Side-chain replacements in a minibinder against a PilZ domain-containing protein

The target is a PilZ domain-containing protein, and the sequence used here may be a single domain of it. Its site combines strands rich in hydrophobic side chains with neighbouring loops that offer both nonpolar surface and hydrogen-bonding groups.

Target sequence: MPHTPSSHSEKRDFIRMRIDTEVSLLHEGQVIAAVCLDLSSGGMQVQAPQRFLVGDQIEVRIDSVHPALKGLHASTEVVWIADQPGGQQKFGLRILAMH

The starting design is a helical minibinder of 65 residues: PSADEREVVRVIRASKRLVGKGEATLKDAIAALIRAFILYPKLDRKTDRGLREVRRIVRELKAAQ

Computed backbone of the complex, before any changes:
């Protein structure tokens, strides 16, 4: 019989949207410039010139000054890390809360 | 449509209008689009079309810069 019935396993409820957008990471009183590479409903993939550890809690911000376009402020947790060349680290952040 | 979907649509429309008029920056729009996308984690397959639309809009806005 034909039909991969519902290709659910390959196509979840979310998509990853590549955005390559500058973000600020706030961690332990420091502000770190980073780039958000990908976005999904449950998290984001970010690259920064900073070492973090799995379990670290990081605030992510993208400011907006226009009142009709509210900016991003999210509390997140590092769930995976991949080292990159040039002192960069790529890591996955799970969104804990939005502000 | 759900309140989540309505908010995403609202932000898309505002982004196009305000950036097109020069009243907001591309970064303002991207921030709001990302926020709207994250806030509504229960977006379904119809929302996949909406998310493709958001991605297309971001690409269009970036190209206009």
């Amino acid at each position: 019989m034909p039909h991969t019935p519902s290709s659910h396993s390959e196509k979840r409820d979310f998509i990853r949207m590549r955005i390559d957008t500058e973000v600020s990471l706030l961690h332990e009183g420091q502000v770190i410039a980073a780039v958000c590479l990908d976005l999904s409903s449950g998290g984001m993939q970010v690259q920064a010139p900073q070492r973090f550890l799995v379990g670290d809690q990081i605030e992510v911000r993208i400011d907006s000054v226009h009142p009709a376009l509210k900016g991003l402020h999210a509390s997140t947790e590092v769930v995976w890390i991949a080292d990159q060349p040039g002192g960069q680290q790529k890591f996955g952040l799970r969104i804990l809360a939005m502000h | 449509p759900s309140a989540d979907e309505r908010e995403v649509v609202r932000v898309i429309r505002a982004s196009k209008r305000l950036v097109g008029k020069g009243e907001a920056t591309l970064k303002d729009a991207i921030a709001a689009l990302i926020r709207a996308f994250i806030l509504y984690p229960k977006l379904d397959r119809k929302t996949d079309r909406g998310l493709r639309e958001v991605r297309r809009i971001v690409r269009e806005l970036k190209a206009a810069q």

All structures and outcomes here are computed predictions, and none is a measurement. Each variant is built on the best design so far and compared with it.

The first variant changes serine 15 to lysine in the binder's first helix, where the serine only grazes target Leu69. The ranking is about the same, and the starting design stays. Lysine also just brushes that leucine, while the binder shifts, losing first-helix contacts and gaining second-helix ones, which may offset each other.

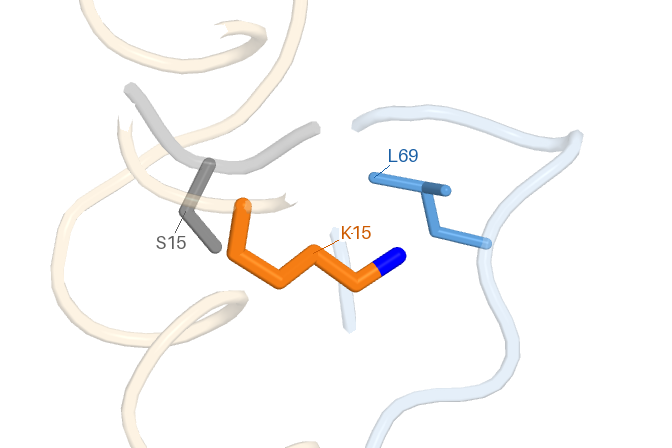
Serine 15 to lysine beside target Leu69, with the old side chain gray, the new one orange and target residues blue. In every panel, a dashed line is a polar contact in that particular model; the text goes by what most predictions agree on, which may be fewer bonds.

Next, aspartate 28 to alanine is paired with arginine 55 to lysine. The aspartate, in the second helix, packs against target Ser64 and hydrogen bonds to it and to the Val65 backbone; the arginine, in the third, rests on target Met17. The pair ranks lower and is dropped. Lysine keeps the methionine contact, but alanine hardly reaches target Ser64 or Leu69, making it the likelier cause.

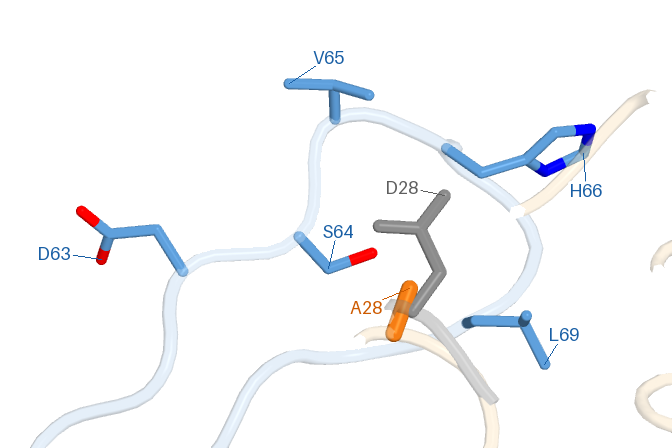
Aspartate 28 to alanine, with target Ser64, Val65 and Leu69.

Phenylalanine 37 to methionine replaces a second-helix ring that lies against target Leu39 and Ser40. The modelled interaction is essentially unchanged, and phenylalanine stays. Methionine finds no steady contact, which suggests that the ring contributes little in this setting.

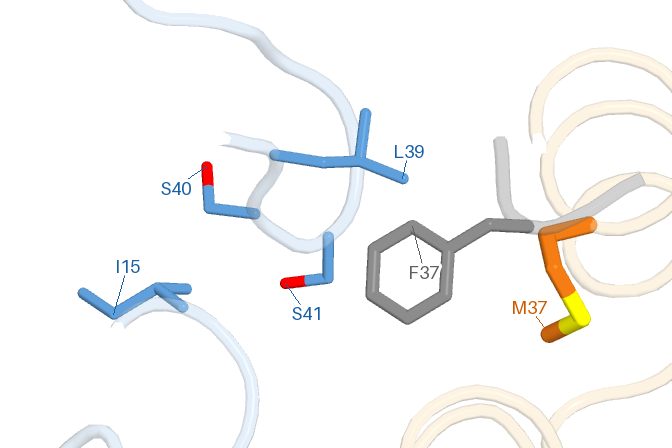
Phenylalanine 37 to methionine, with target Leu39, Ser40 and Ser41.

Arginine 55 to lysine is now tried alone, at the contact with target Met17. It ranks level and is not kept. Lysine again packs against the methionine, so the earlier loss points to binder Ala28.

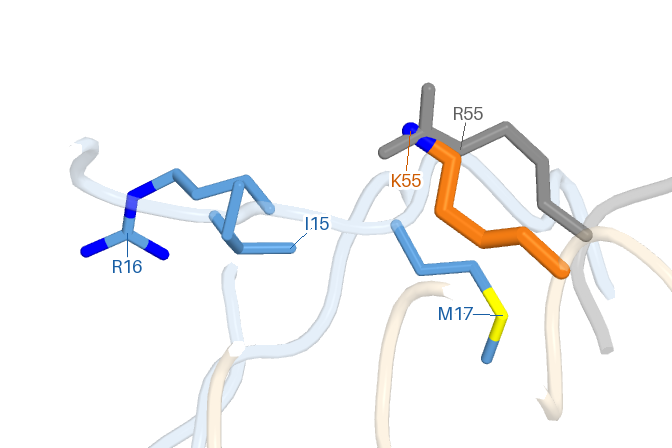
Arginine 55 to lysine, with target Ile15, Arg16 and Met17.

Another variant combines arginine 35 to isoleucine with lysine 62 to asparagine. The second-helix arginine lies against target Met98 and Lys70, despite the latter's like charge, and the third-helix lysine hydrogen bonds to the backbone of target Ile19. The design ranks far lower and is discarded. The binder can no longer be placed reliably, so contacts cannot show which replacement is responsible.

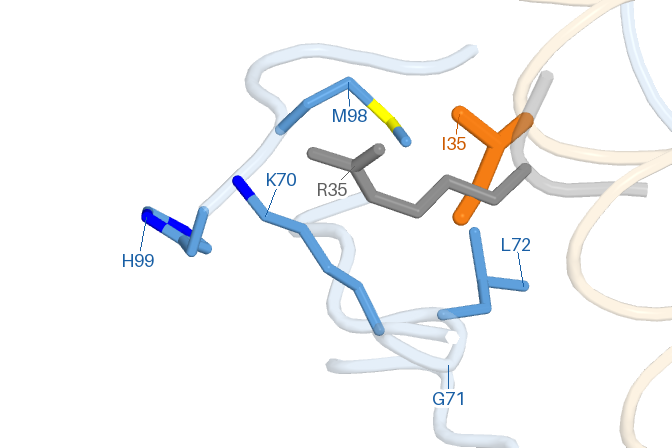
Arginine 35 to isoleucine, with target Lys70, Leu72 and Met98.

Leucine 39 to glutamate alters a residue of the binder's second helix that touches target Met98. The modelled interaction gets much weaker, and leucine is retained. No dependable bound arrangement emerges, plausibly because a carboxylate is costly to bury against methionine.

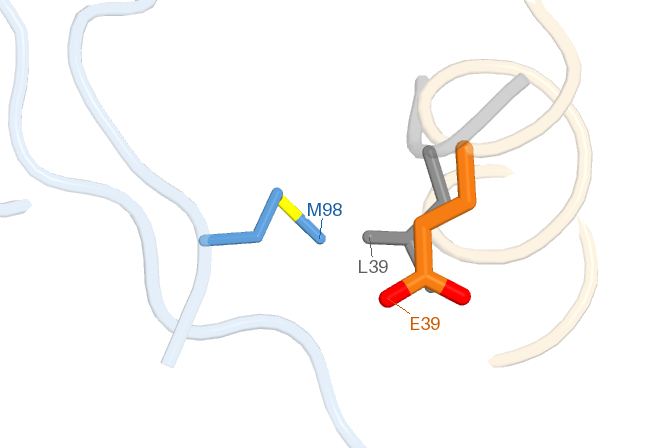
Binder leucine 39 to glutamate, beside target Met98.

Arginine 35 to methionine comes with arginine 52 to isoleucine. The former arginine contacts target Lys70 and Met98, while the latter, in the third helix, has no regular target partner. This variant ranks far lower and is set aside. Its position on the target is uncertain. Both variants that remove binder Arg35 fare badly, hinting that it matters, though neither isolates it.

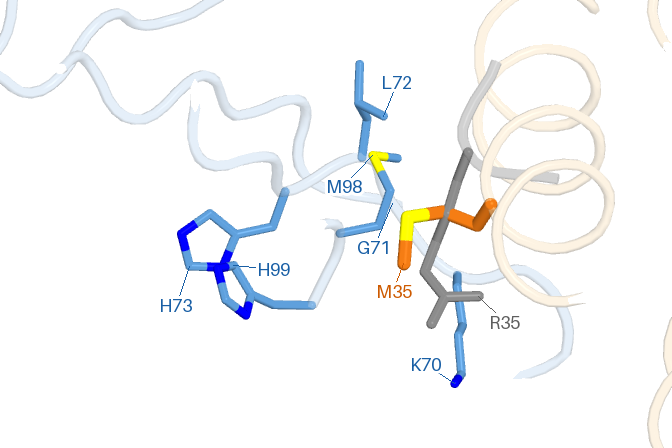
Arginine 35 to methionine, with target Lys70, Leu72 and Met98.

Phenylalanine 37 to leucine revisits the ring against target Leu39 and Ser40. The ranking holds steady, leaving the starting design in place. The new side chain only skims target Leu39, again suggesting that the ring is dispensable.

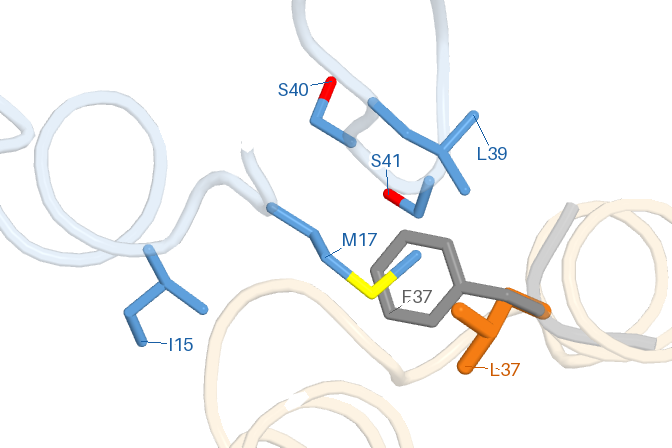
Phenylalanine 37 to leucine, with target Met17, Leu39 and Ser40.

Isoleucine 34 to glycine is then combined with phenylalanine 37 to methionine. The isoleucine packs against target Ile19, Leu39 and Leu72, one helical turn from the ring on target Leu39 and Ser40. The pair ranks higher and becomes the best design so far. Glycine makes little contact, but methionine now reaches target Met17, Leu39, Ser40 and Ser41, and binder Ile30 gains target Ile19. Since methionine alone changed little, removing the isoleucine side chain probably lets its neighbours settle closer. Glycine alone is untested.

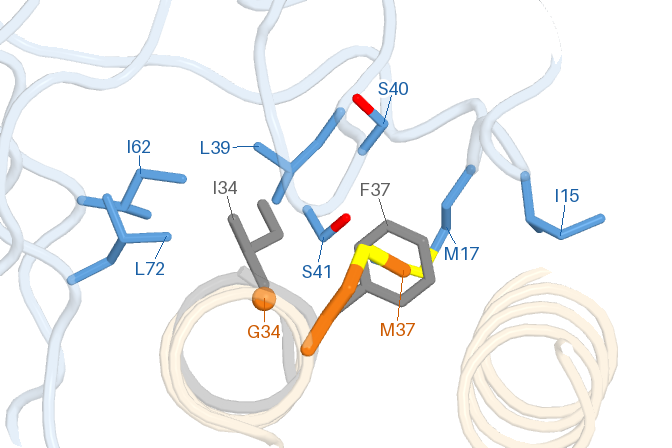
Isoleucine 34 to glycine and phenylalanine 37 to methionine, with target Met17, Leu39, Ser40, Ser41 and Leu72.

On this background, alanine 31 to glutamate accompanies leucine 39 to proline, both in the second helix. The alanine sits against target Ile62 and Gly71, the leucine against target Met98. A much weaker modelled interaction results, and neither is kept. There is no reliable placement to inspect; either a charge in a tight nonpolar spot or a helix-breaking proline could account for the loss.

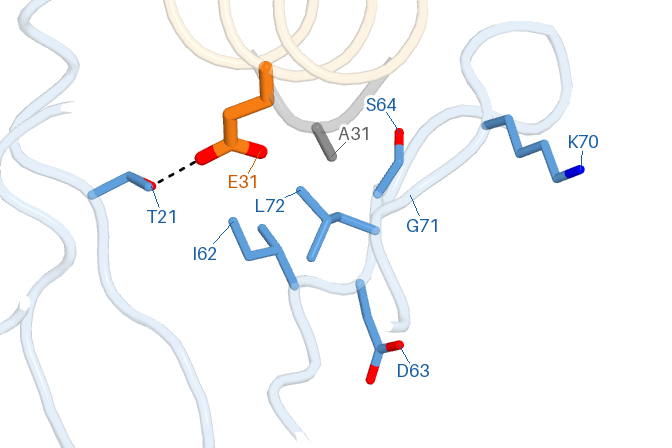
Alanine 31 to glutamate, with target Ile62, Gly71 and Leu72.

Serine 15 to phenylalanine returns to the position that lightly touches target Leu69. It ranks far lower, so serine remains. The ring gains no real packing, and the binder shifts: its Glu7 forms a salt bridge with target Lys70, but its Ala24 and Asp28 lose contacts with the target loop from Ser64 to His66. Lysine also moved the binder, at no cost, so the damage may lie in disturbing these particular contacts.

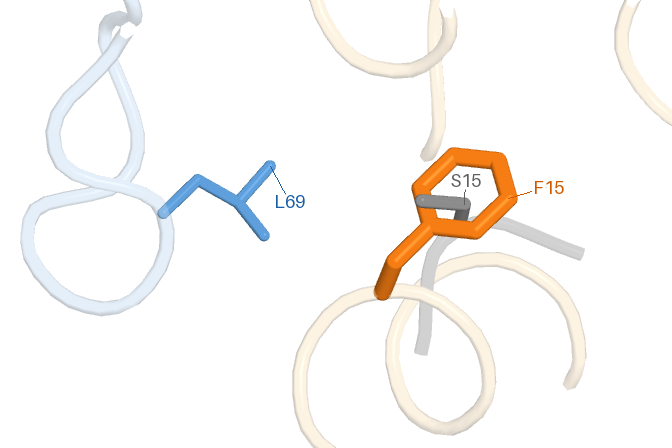
Serine 15 to phenylalanine, beside target Leu69.

Arginine 13 to glutamate reverses a first-helix charge that has no steady contact with the target. The modelled interaction gets stronger, and the replacement is carried forward. Glutamate has no target partner either. Binder Arg10 regains a hydrogen bond to the backbone of target Ala68, while binder Met37 loses target Leu39, so contacts give no clear explanation. The acid may steady a helix crowded with positive charges.

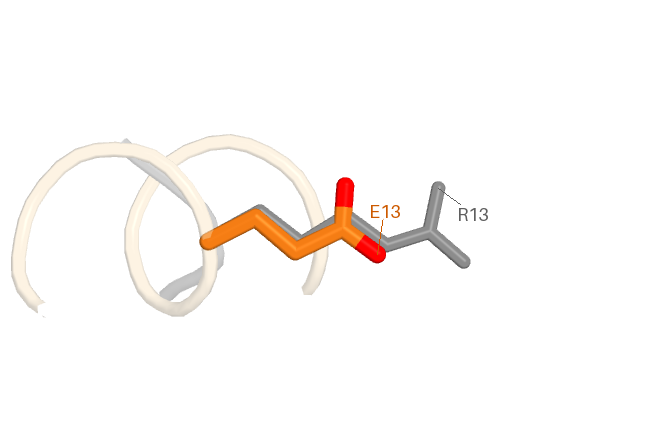
Arginine 13 to glutamate, with no target residue near enough to draw.

Methionine 37 to leucine is tried with valine 58 to tyrosine. The methionine touches target Met17 and Ser40, and the third-helix valine also touches that Met17. Together they rank lower and are dropped. Leucine packs against target Leu39 and Ser40, and tyrosine lies on target Arg18 and Ile19, hydrogen bonding to their backbone. Lost packing on target Met17, or binder Lys62 losing target Arg18 and Asp20, may outweigh these gains.

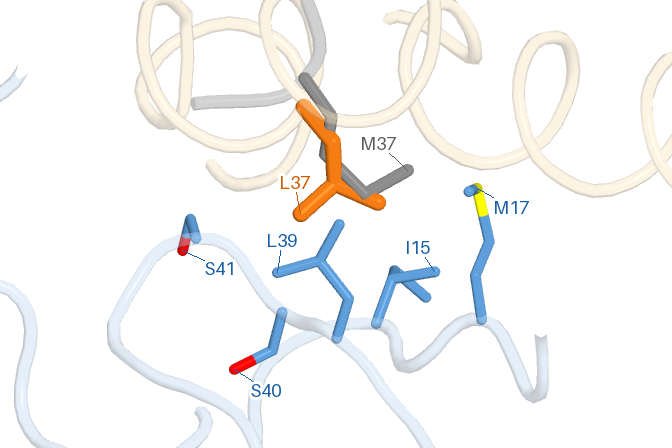
Methionine 37 to leucine, with target Met17, Leu39 and Ser40.

Glycine 34 to tyrosine is paired with arginine 52 to valine. The glycine scarcely meets target Met17, Leu39 and Leu72, while the arginine now rests on target Ile15. The modelled interaction weakens, and the pair is not adopted. Tyrosine packs against target Leu39, Leu72, Ile95 and Met98 and hydrogen bonds to the backbone of Ser40 and Gly43. Yet binder Asp28, Ile30 and Met37 all lose interactions, as though the ring props the helix away. Valine's poor reach to target Ile15 may also contribute.

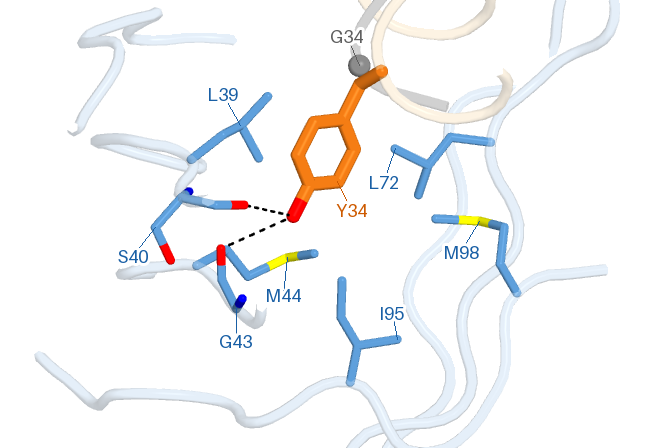
Glycine 34 to tyrosine, with target Leu39, Ser40, Gly43, Leu72, Ile95 and Met98.

Lysine 62 to threonine shortens a side chain that now forms a salt bridge with target Asp20 and a hydrogen bond to the backbone of target Arg18. The variant ranks lower, and lysine stays. Threonine makes no lasting contact, probably because it lacks both the length and the charge.

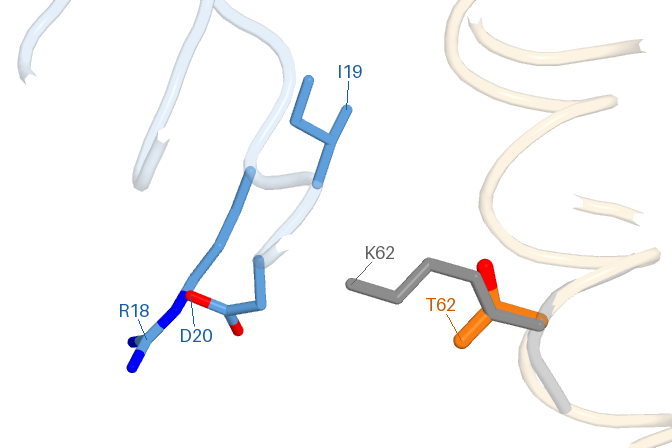
Lysine 62 to threonine, with target Arg18, Ile19 and Asp20.

Threonine 47 to isoleucine changes a third-helix residue without a consistent target contact. This ranks higher and becomes the best design so far. Isoleucine packs against target Met17, and binder Pro41 gains target Phe14 and Ser41, although some contacts elsewhere fall away. A larger nonpolar side chain likely covers the methionine better than threonine can.

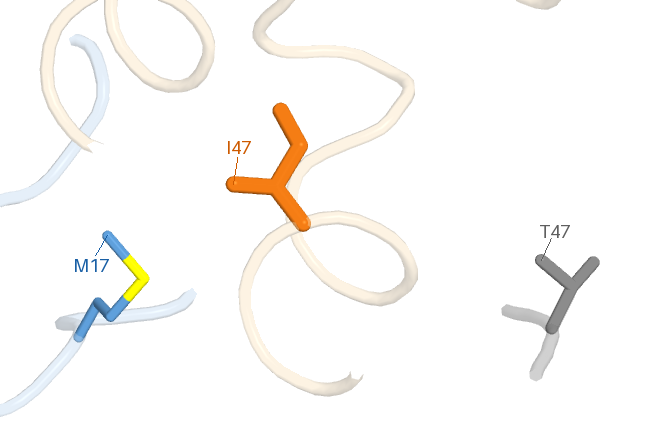
Threonine 47 to isoleucine beside target Met17, with the old binder laid onto the new pose.

Alanine 24 to valine enlarges a binder loop residue that touches target His66. There is no appreciable change in rank, and alanine is retained. Valine reaches target Leu69 as well, but binder Asp28 loses its hydrogen bond to target Ser64, perhaps an even trade.

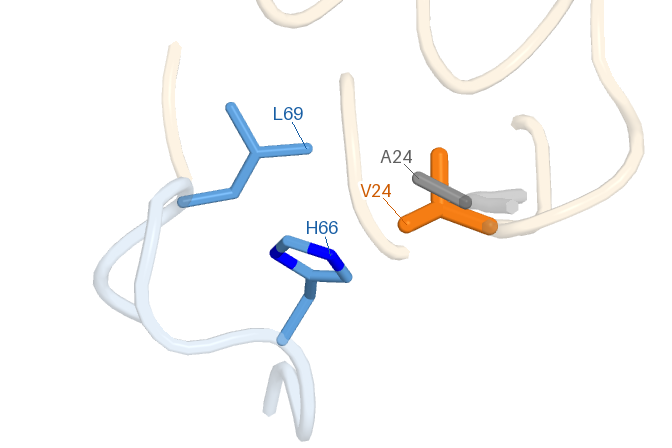
Alanine 24 to valine, with target His66 and Leu69.

Aspartate 28 to glutamate lengthens the acid that hydrogen bonds to target Ser64 and the Val65 backbone. The modelled interaction is about as strong as before, so aspartate stays. Glutamate keeps the backbone bond and the packing on the serine, suggesting that the hydrogen bond to the serine is not essential.

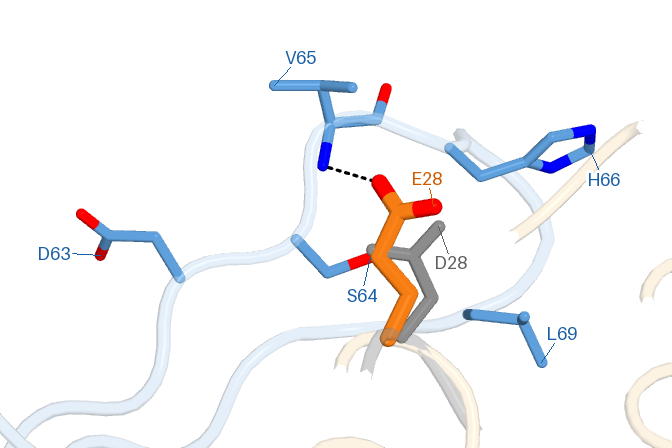
Aspartate 28 to glutamate, with target Ser64, Val65 and His66.

Aspartate 28 to tryptophan puts a large ring in place of the same partner of target Ser64 and Val65. It too ranks about the same and is not kept. Tryptophan lies along target Ser64, Val65 and His66 without the aspartate's hydrogen bonds. Taken with alanine and glutamate, this suggests that reaching the loop matters more than the kind of contact made.

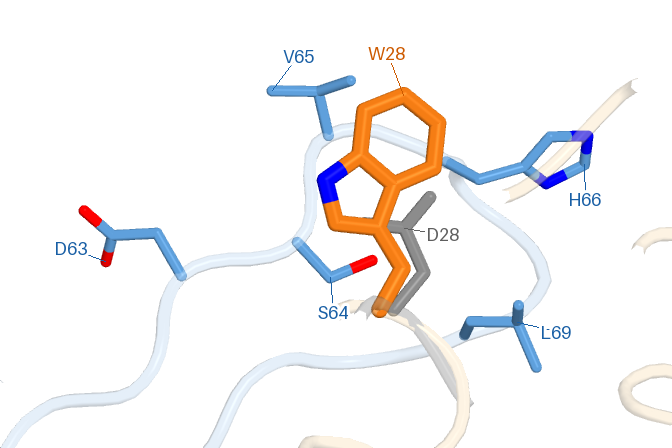
Aspartate 28 to tryptophan, with target Ser64, Val65 and His66.

The best design overall carries arginine 13 to glutamate, isoleucine 34 to glycine, phenylalanine 37 to methionine and threonine 47 to isoleucine. It ranks far higher than the start, and its interface is predicted with confidence.

Final sequence: PSADEREVVRVIEASKRLVGKGEATLKDAIAALGRAMILYPKLDRKIDRGLREVRRIVRELKAAQ

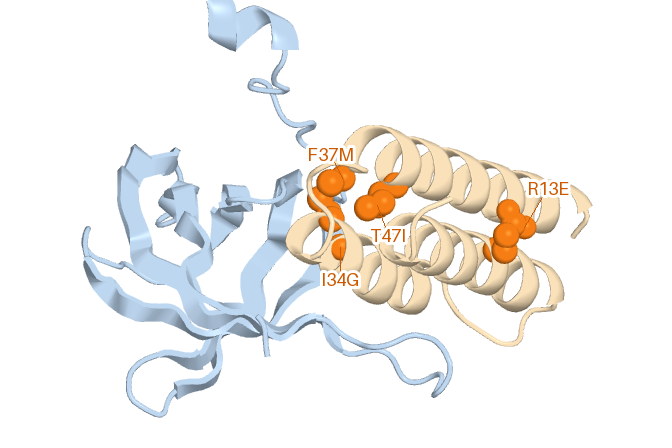
The final complex, with the target pale blue, the binder pale orange and side chains that differ from the start as orange spheres.

The predictions favor a binder whose second helix lays a nonpolar face on the target's strands. Binder Ile30 covers target Ile19 and Thr21, binder Ala31 fits against target Ile62, and binder Ile38 and Leu39 meet the patch around target Met98. Glycine at binder position 34 together with flexible methionine at 37 is preferred; the variants with bulk at 34 show that more contact from one residue need not improve the whole design. On the third helix, a hydrophobic side chain at 47 suits target Met17.

Around this core, the predictions favor a side chain at binder position 28 long enough to reach target Ser64 and Val65, and glutamate over arginine at 13, apparently for indirect reasons. Lysine is preferred to threonine at 62, although its contacts are not among those seen in the final complex. Binder Arg35 appears worth keeping despite the nearby target Lys70, on the evidence of paired replacements only. The predictions argue against phenylalanine at binder position 15 and glutamate at 39, and against combining glutamate at 31 with proline at 39.